The target was an imelysin-like domain-containing protein from Candidatus Coatesbacteria, possibly a single domain of it: MLLLLVLLAAGCGEREFKLEEVKRYHEEMDGPDADVLLLTEQVRRWADDIAQLEPEIVGREAPGLLSQALIYQEKAYEFGEFFASARYETENIAEFLQFKIEVLASLQADLQSFMDDFLKVYRFSSEDEEALPGYHSEWIALACKNFTEAVEKVEGEFTRGRRVLLSEFILMGDR

The starting design was a 64-residue minibinder: MSEYEEERDELREAHRKLKDVLRNSDGFSADDKAFIRSILEEMDDELEEIEDKIEEERRERRRR

Here is the predicted structure of the unmutated complex.
């Protein structure tokens, strides 16, 4: 009798437990997800502003621009650490949190690549007057455009993944 | 198919699945059902936004 009641209670509770974890996930992650989306909006605006600067202004502002990029990179790292500290028993929630960590690591890598390439162009401009002023301007515009598109993909993943996750858990709750 | 069209199709699929959950919602509380309905409303708003982006893309292609 007692053993059978324990087994029945465990089997009956699985779908409700998963839904409670989905609700807890929404409560805990709505704030951090909004903050990541705000970060990506700030990064995108920063890149768009750089793309519109004249080359000599970009060269003069380089230390400040690199400082701002490091701040964005540190914020993305801190969000990744927050998601890594979250604990959920439902495997699909844990997998989606891992996916968020990987998307933020991708943003960190894209910021690093942009800073590295920007430093190369900045050093060319400051050391050699005959170096490629048209190439410098065209490269900055293309790099900013490509980076902005990468940031938009990060935004999309943080927005879309939540609703797919919810529908999968509720439909597959009896598995 | 563009990225927006793919996104729309994924969202329609998720929306359909979640609607089916409400039809088979034995054991869910009224609060749980209200939560699910609020997500469906968000999906409806997002679908409208995605359809606008798809139409904008089609308009841009016709100009070229």
């Amino acid at each position: 009798m007692l053993l059978l009641l324990v087994l029945l209670a465990a089997g009956c509770g699985e779908r409700e437990f998963k839904l409670e974890e989905v609700k807890r996930y929404h409560e805990e992650m709505d704030g951090p997800d909004a903050d990541v989306l705000l970060l990506t909006e700030q990064v995108r605006r920063w890149a768009d502003d750089i793309a519109q600067l004249e080359p000599e202004i970009v060269g003069r502002e380089a230390p400040g621009l690199l400082s701002q990029a490091l701040i964005y990179q540190e914020k993305a790292y801190e969000f990744g650490e927050f998601f890594a500290s979250a604990r959920y028993e439902t495997e699909n929630i844990a997998e989606f949190l891992q996916f968020k960590i990987e998307v933020l690591a991708s943003l960190q890598a894209d910021l690093q690549s942009f800073m590295d390439d920007f430093l190369k162009v900045y050093r060319f401009s400051s050391e050699d007057e005959e170096a490629l002023p048209g190439y410098h301007s065209e490269w900055i515009a293309l790099a900013c455009k490509n980076f902005t598109e990468a940031v938009e993909k990060v935004e999309g993943e943080f927005t879309r993944g939540r609703r797919v996750l919810l529908s999968e858990f509720i439909l597959m709750g009896d598995r | 198919m563009s990225e927006y069209e793919e996104e729309r199709d994924e969202l329609r699929e998720a929306h359909r699945k979640l609607k089916d959950v409400l039809r088979n919602s034995d054991g869910f509380s009224a609060d749980d059902k209200a939560f699910i309905r609020s997500i469906l409303e968000e999906m409806d708003d997002e679908l409208e936004e995605i359809e606008d982006k798809i139409e904008e893309e089609r308009r841009e292609r016709r100009r070229r």

The site lay on two helical stretches of the target, Arg15 to Asp30 and Glu155 to Leu171. It mixed hydrophobic residues, including Leu19, Leu166 and Ile170, with charged ones, including Arg160, Arg162 and Arg163. Every structure and outcome here was computed from a predicted interface, and none was measured. All edits were made to the binder.

We began with Glu7→Phe and Lys17→Asp in helix 1, and Asp32→Gln and Met43→Asp in helix 2. The starting design could not be placed reliably, so its residues had no assignable contacts. Predicted affinity was roughly maintained, and the start remained the running best. Phe7 lay against target Arg160 and Arg163, Gln32 met Leu19, Asp43 grazed Arg163, and Asp17 had no consistent partner.

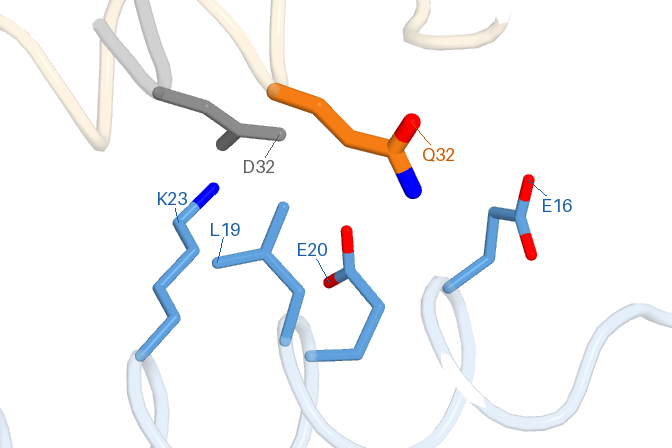
Binder Asp32→Gln is shown with the old side chain gray, the new one orange, and target Glu16, Leu19, Glu20 and Lys23 blue. Dashes in these pictures mark polar contacts in a single prediction; only those that persist from model to model count as bonds in the text.

Next came Leu11→Glu in helix 1, with Phe35→Met and Glu42→Leu in helix 2. Modelled binding trailed that of the running best, and the edits were dropped. No dependable pose emerged to explain why.

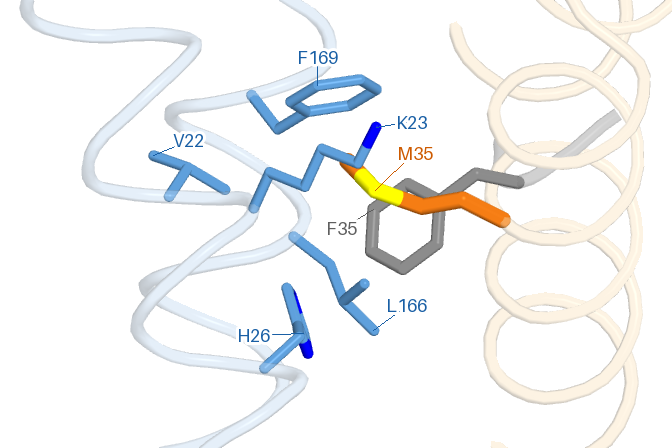
Binder Phe35→Met appears with target Val22, Lys23, His26, Leu166 and Phe169.

Another design combined Ala14→Thr in helix 1 with Asp32→Tyr and Phe35→Tyr in helix 2. Predicted binding went down, so we stayed with the start. Again, the placement was too uncertain to interpret.

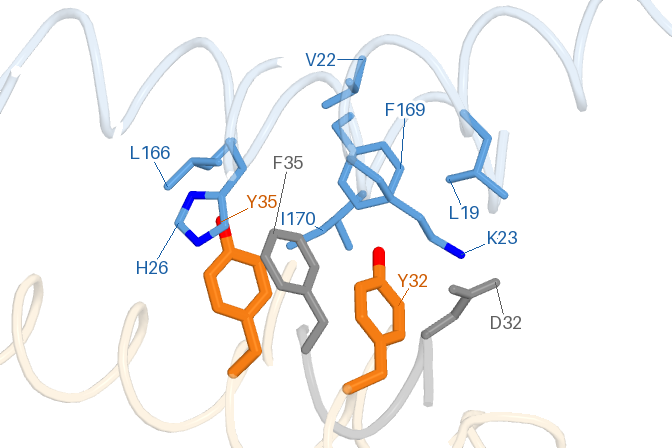
Binder Phe35→Tyr and Asp32→Tyr appear with target Leu19, Val22, Lys23 and His26.

Then came Glu7→Asp in helix 1, Phe28→Tyr in the loop and Ile36→Phe in helix 2. In silico, affinity improved, and this became the running best. The binder now had a credible pose. Asp7 formed a salt bridge with target Arg160, Tyr28 hydrogen-bonded to Arg15 while resting on it and Leu19, and Phe36 lay against Leu19 and Ile170. The new hydroxyl and larger hydrophobic surface may have anchored the binder, though no edit was tested alone.

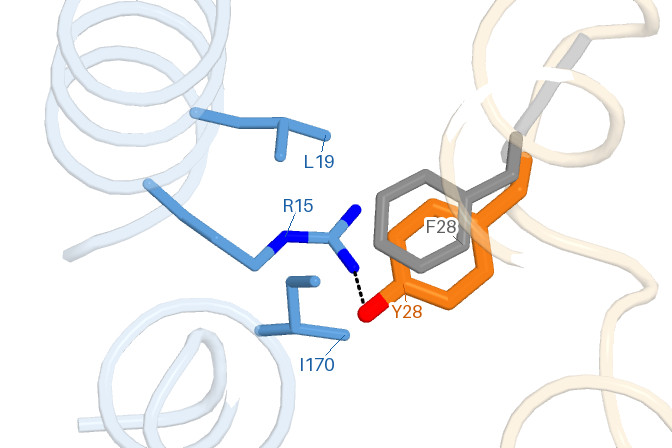
Binder Phe28→Tyr appears with target Arg15, Leu19 and Ile170.

In helix 2 we tried Asp32→Ile, Phe35→Trp, Ile39→Leu and Glu46→Gln. Asp32 had touched target Leu19 and paired with Lys23, close to the like-charged Glu20. Phe35 had covered target Val22, Lys23 and His26, Ile39 had met His26 and Leu166, and Glu46 had paired with Arg163. Our model suggested that these edits severely hindered recognition, and they were discarded. The pose became uncertain, perhaps because two salt bridges were removed together.

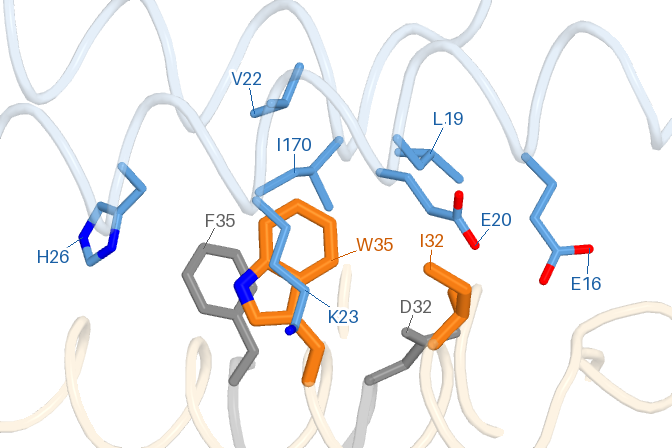
Binder Phe35→Trp and Asp32→Ile appear with target Leu19, Glu20, Val22, Lys23 and His26.

The following design carried Ala14→Leu in helix 1, with Ala30→Glu and Ile39→Gln in helix 2. Ala14 had only brushed target Ser167, Ala30 had lacked a regular partner, and Ile39 had touched His26 and Leu166. The predicted binding outlook was strongly positive, and all three edits entered the running best. Leu14 reached target Arg163 and Ser167, Gln39 retained Leu166, and Glu30 stayed unengaged. Elsewhere, binder Phe36 gained target Leu166, while binder Glu42 lost a hydrogen bond to His26. Leucine plausibly filled space that alanine had left empty, but its share could not be separated out.

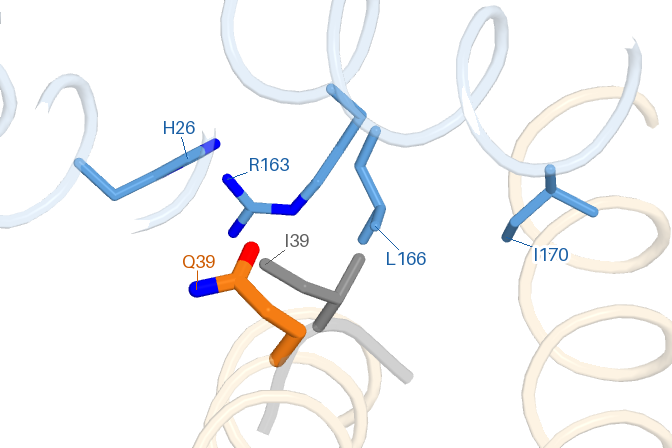
Binder Ile39→Gln appears with target His26, Arg163, Leu166 and Ile170.

We moved to Leu11→Val, Phe35→Leu, Glu42→Ala and Glu46→Asp. Leu11 had grazed target Arg163, and Phe35 had covered Val22, Lys23 and His26. Both glutamates had formed salt bridges with target Arg163, and Glu46 another with Arg162. Predicted affinity worsened sharply, leaving the running best unchanged. No reliable pose remained. Every side chain had shrunk, so lost reach was a reasonable suspect.

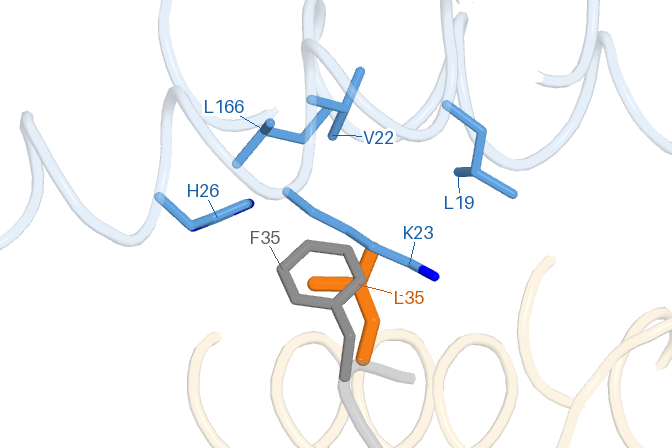
Binder Phe35→Leu appears with target Leu19, Val22, Lys23, His26 and Leu166.

Val21→Ile enlarged a helix 1 residue that had just skimmed target Ile170. Computed binding fell behind that of the running best, and the design was set aside. Ile21 did settle against Ile170, but binder Asp7, Phe36 and Glu46 lost packing against target Arg160, Leu166 and Arg162, respectively. One closer contact may have shifted the rest of the interface.

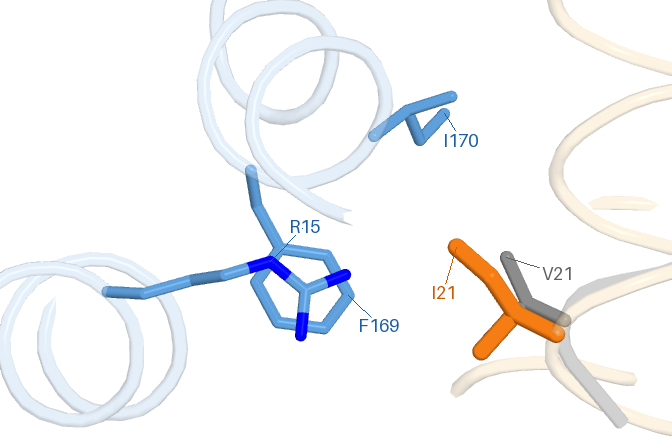
Binder Val21→Ile appears with target Arg15, Phe169 and Ile170.

Next were Glu6→Arg in helix 1 and Phe36→Ile, Gln39→Ile and Glu46→Val in helix 2. Glu6 had made no lasting contact. Phe36 had touched target Leu19 and Leu166, Gln39 had met Leu166, and Glu46 had paired with Arg162 and Arg163. Expected binding went down steeply, and nothing was kept. The binder lost its defined placement, possibly through losing both an aromatic anchor and an acidic partner for the arginines.

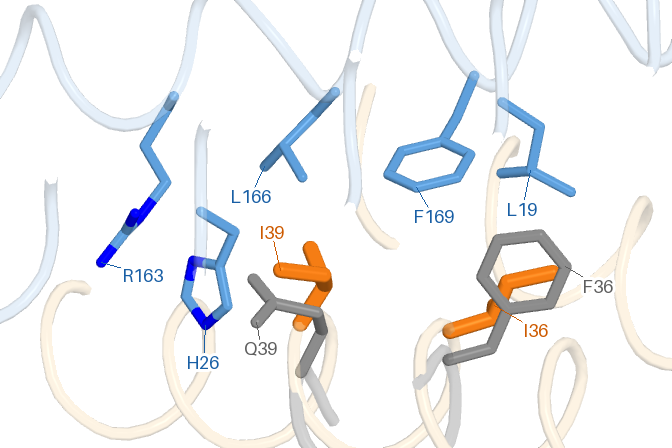
Binder Gln39→Ile and Phe36→Ile appear with target Leu19, His26, Arg163 and Leu166.

Another design joined Leu14→Lys, Val21→Ile and Met43→Asp. Leu14 had rested on target Arg163 and Ser167, Val21 had brushed Ile170, and Met43 had leaned on Arg163. In silico, affinity declined greatly relative to the running best, which stood. Lys14 touched target Arg163 and Leu166, Ile21 met Ile170, and Asp43 had no stable contact. Placing lysine beside arginine may have been costly, and aspartate, despite its complementary charge, did not replace methionine's packing.

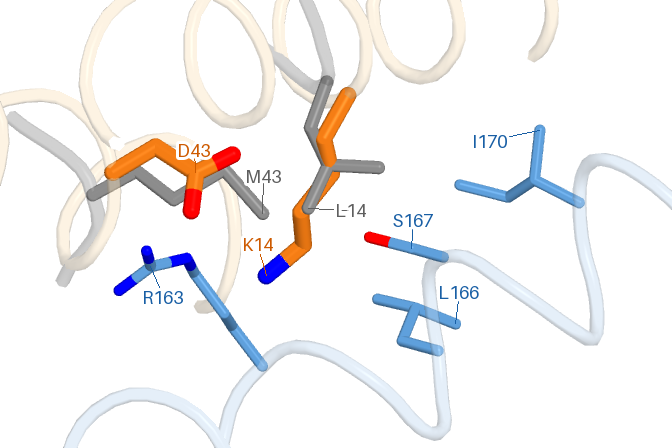
Binder Leu14→Lys and Met43→Asp appear with target Arg163, Leu166, Ser167 and Ile170.

Then came Asp7→Tyr, Val21→Ile and Leu22→Asp in helix 1, with Ser38→Lys in helix 2. Asp7 had paired with target Arg160 and Val21 had skimmed Ile170, while the other two had no regular partners. Our model suggested enhanced recognition, and all four edits joined the running best. Tyr7 lay against target Arg160 and hydrogen-bonded to the Thr159 backbone, and binder Glu3 and Tyr4 gained packing on that same patch. Ile21 met target Ile170, while Asp22 and Lys38 remained unengaged. An aromatic ring against arginine was a plausible contributor, whereas Ile21, unfavorable alone, may simply have been carried along.

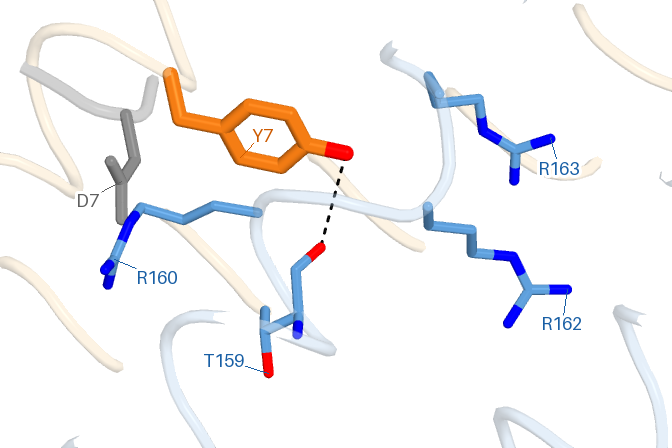
Binder Asp7→Tyr appears with target Thr159, Arg160, Arg162 and Arg163.

Tyr7→Phe removed the hydroxyl from the residue that had engaged target Arg160 and the Thr159 backbone. The predicted binding outlook was about neutral, and tyrosine stayed. Phe7 rested on both target residues without the hydrogen bond, and binder Glu3 and Tyr4 lost their packing. This suggested that neither the bond nor those neighboring contacts were essential.

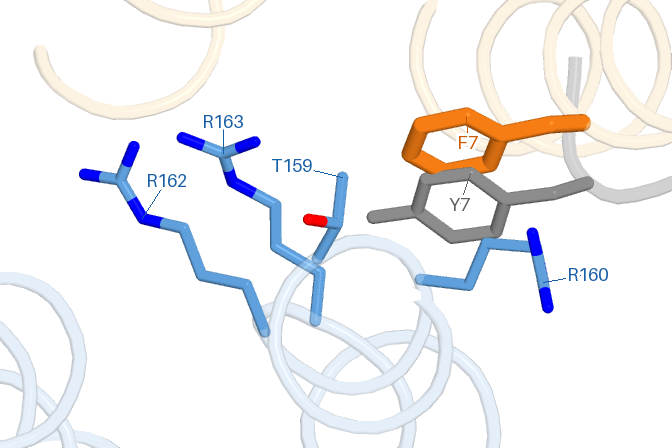
Binder Tyr7→Phe appears with target Thr159, Arg160, Arg162 and Arg163.

We then tried Tyr7→Glu, Leu14→Lys and Tyr28→Phe. Tyr7 had engaged target Thr159 and Arg160, Leu14 by now lay against Leu166, Ser167 and Ile170, and Tyr28 had bonded to Arg15 and touched Leu19. Computed affinity worsened greatly, and the edits were dropped. No trustworthy pose survived. A lost ring, a charge in a largely hydrophobic patch and a missing hydroxyl could each have contributed.

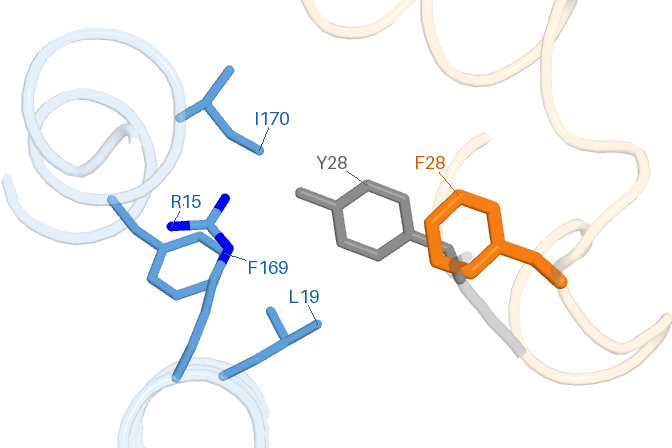
Binder Tyr28→Phe is overlaid on the earlier design's pose, with target Arg15, Leu19, Phe169 and Ile170.

Met43→Tyr changed a helix 2 residue that had leaned on target Arg163. Modelled binding trailed far behind that of the running best, so methionine stayed. Tyr43 still touched Arg163, and binder Phe35 regained target Val22. Binder Glu3 and Tyr4 lost their packing, but Tyr7→Phe had tolerated that same loss, so the contacts did not explain the drop. Perhaps a rigid ring fitted less well than a flexible chain.

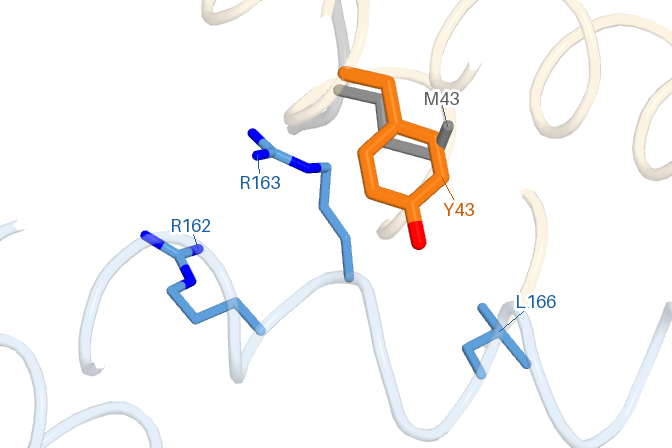
Binder Met43→Tyr appears with target Arg162, Arg163 and Leu166.

The next design grouped Tyr7→Glu, Tyr28→Phe and Phe36→Ile. Tyr7 had contacted target Thr159 and Arg160, Tyr28 had met Arg15 and Leu19, and Phe36 had spanned Leu19 and Ile170. Predicted binding went far down, and the running best held. The complex could no longer be placed with confidence. Positions 28 and 36 had reverted to their starting residues, which may have weakened the hold around target Leu19.

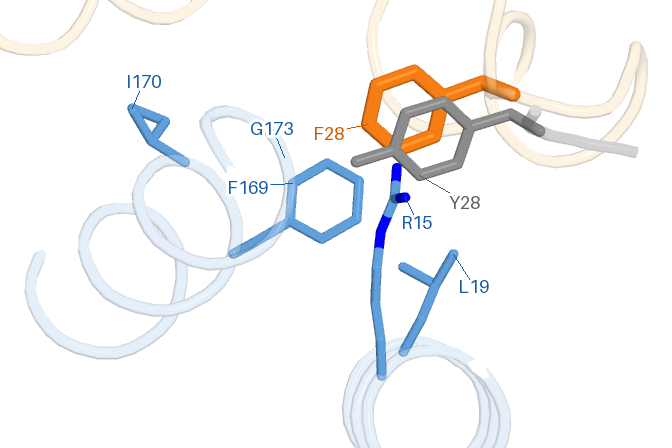
Binder Tyr28→Phe appears with target Arg15, Leu19, Phe169, Ile170 and Gly173.

Glu10→Met replaced a helix 1 residue that had only grazed target Leu171. In silico, affinity improved over the running best, and the edit was kept. Met10 lay across target Arg163, Ser167 and Leu171. Binder Tyr7 also gained packing on Arg163, and its hydrogen bond now went to that residue's backbone. A flexible, nonpolar chain probably suited the leucine and the arginine's hydrocarbon stem better than a carboxylate had.

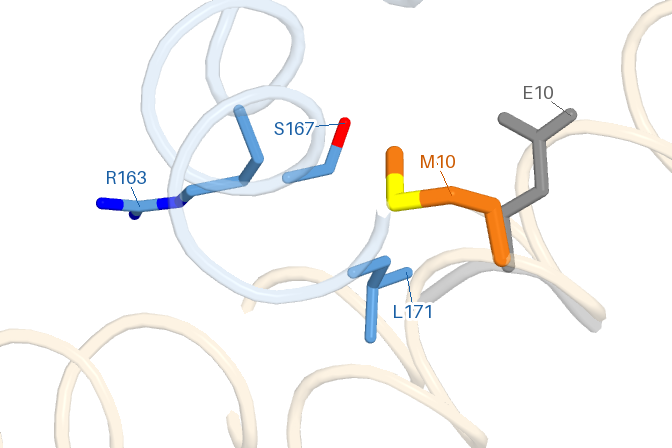
Binder Glu10→Met appears with target Arg163, Ser167 and Leu171.

We went on to Tyr7→Arg, Leu14→Met and Glu46→Gly. Tyr7 had rested on target Arg160 and Arg163, Leu14 on Leu166, Ser167 and Ile170, and Glu46 had paired with Arg163. The predicted binding outlook was strongly negative, and the design was discarded. With no reliable pose, we could only suspect repulsion between arginines, the missing salt bridge or a helix loosened by glycine.

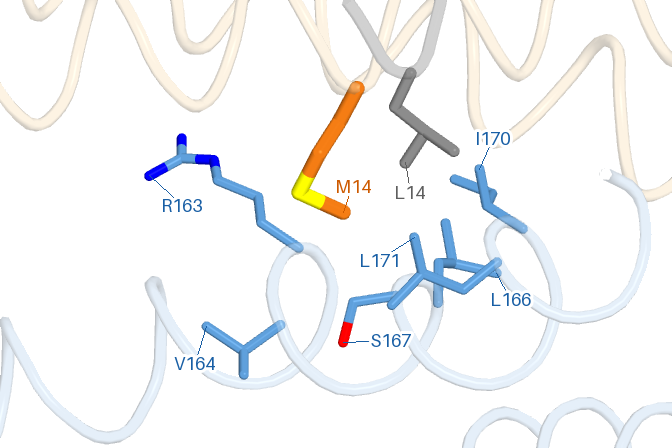
Binder Leu14→Met appears with target Arg163, Leu166, Ser167, Ile170 and Leu171.

Another design combined Met10→Ser and Glu13→Trp in helix 1 with Phe36→Met. Met10 had covered target Arg163, Ser167 and Leu171, Glu13 had touched Leu171, and Phe36 had spanned Leu19 and Ile170. Predicted affinity worsened by a wide margin, and none was kept. Ser10 and Trp13 found no consistent partners, Met36 merely brushed target Ile170, and binder Glu3 and Tyr4 lost some packing. Thinner contact along both helices was the likely cause.

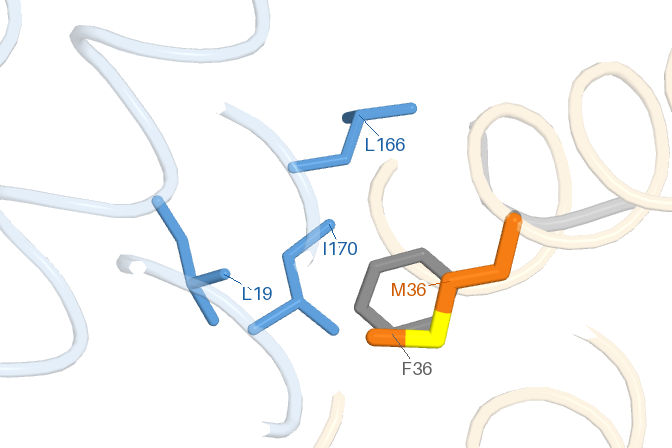
Binder Phe36→Met appears with target Leu19, Leu166 and Ile170.

The overall best was therefore the design that gained Met10, which also carried Tyr7, Leu14, Ile21, Asp22, Tyr28, Glu30, Phe36, Lys38 and Gln39. Its interface was confidently modelled, and its predicted binding far surpassed that of the start.

Its sequence was: MSEYEEYRDMLRELHRKLKDIDRNSDGYSEDDKAFFRKQLEEMDDELEEIEDKIEEERRERRRR

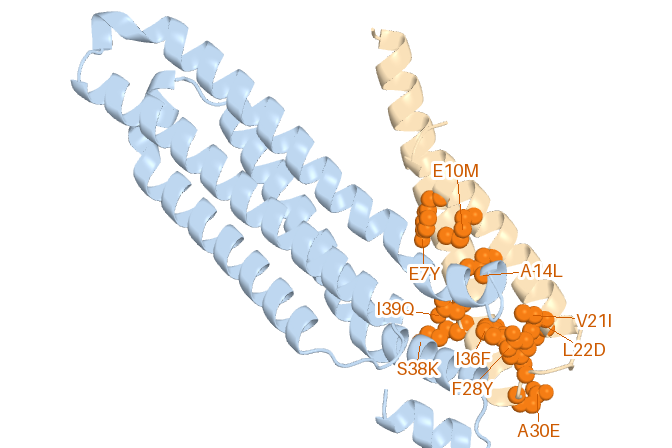
The whole final complex is shown with the target pale blue, the binder pale orange, and side chains that differ from the start as orange spheres.

So what did this target want from a binder? Along helix 1, the predictions favored an aromatic ring at position 7 against the target's Arg160, with tyrosine and phenylalanine about equal. They favored methionine at 10, the one gain traced to a single edit, and leucine at 14, which together covered target Arg163, Leu166, Ser167, Ile170 and Leu171.

In the loop and helix 2, mostly on the evidence of grouped edits, they favored Tyr28 bonding to target Arg15, Phe35 against Lys23 and His26, and Phe36 spanning Leu19 and Ile170. Around target Arg163, the preferred binder supplied a hydrogen bond from Gln39, flexible packing from Met43, and salt bridges from Glu42 and Glu46. Binder Asp32 also paired with target Lys23.

The predictions disfavored tyrosine at binder position 43 and, on its own, isoleucine at 21. They also went against combinations that put lysine at 14, removed the ring at 36 or replaced the glutamate at 46. Overall, they favored packing against the target's arginines as well as pairing with their charges, while keeping the neighboring hydrophobic patch covered.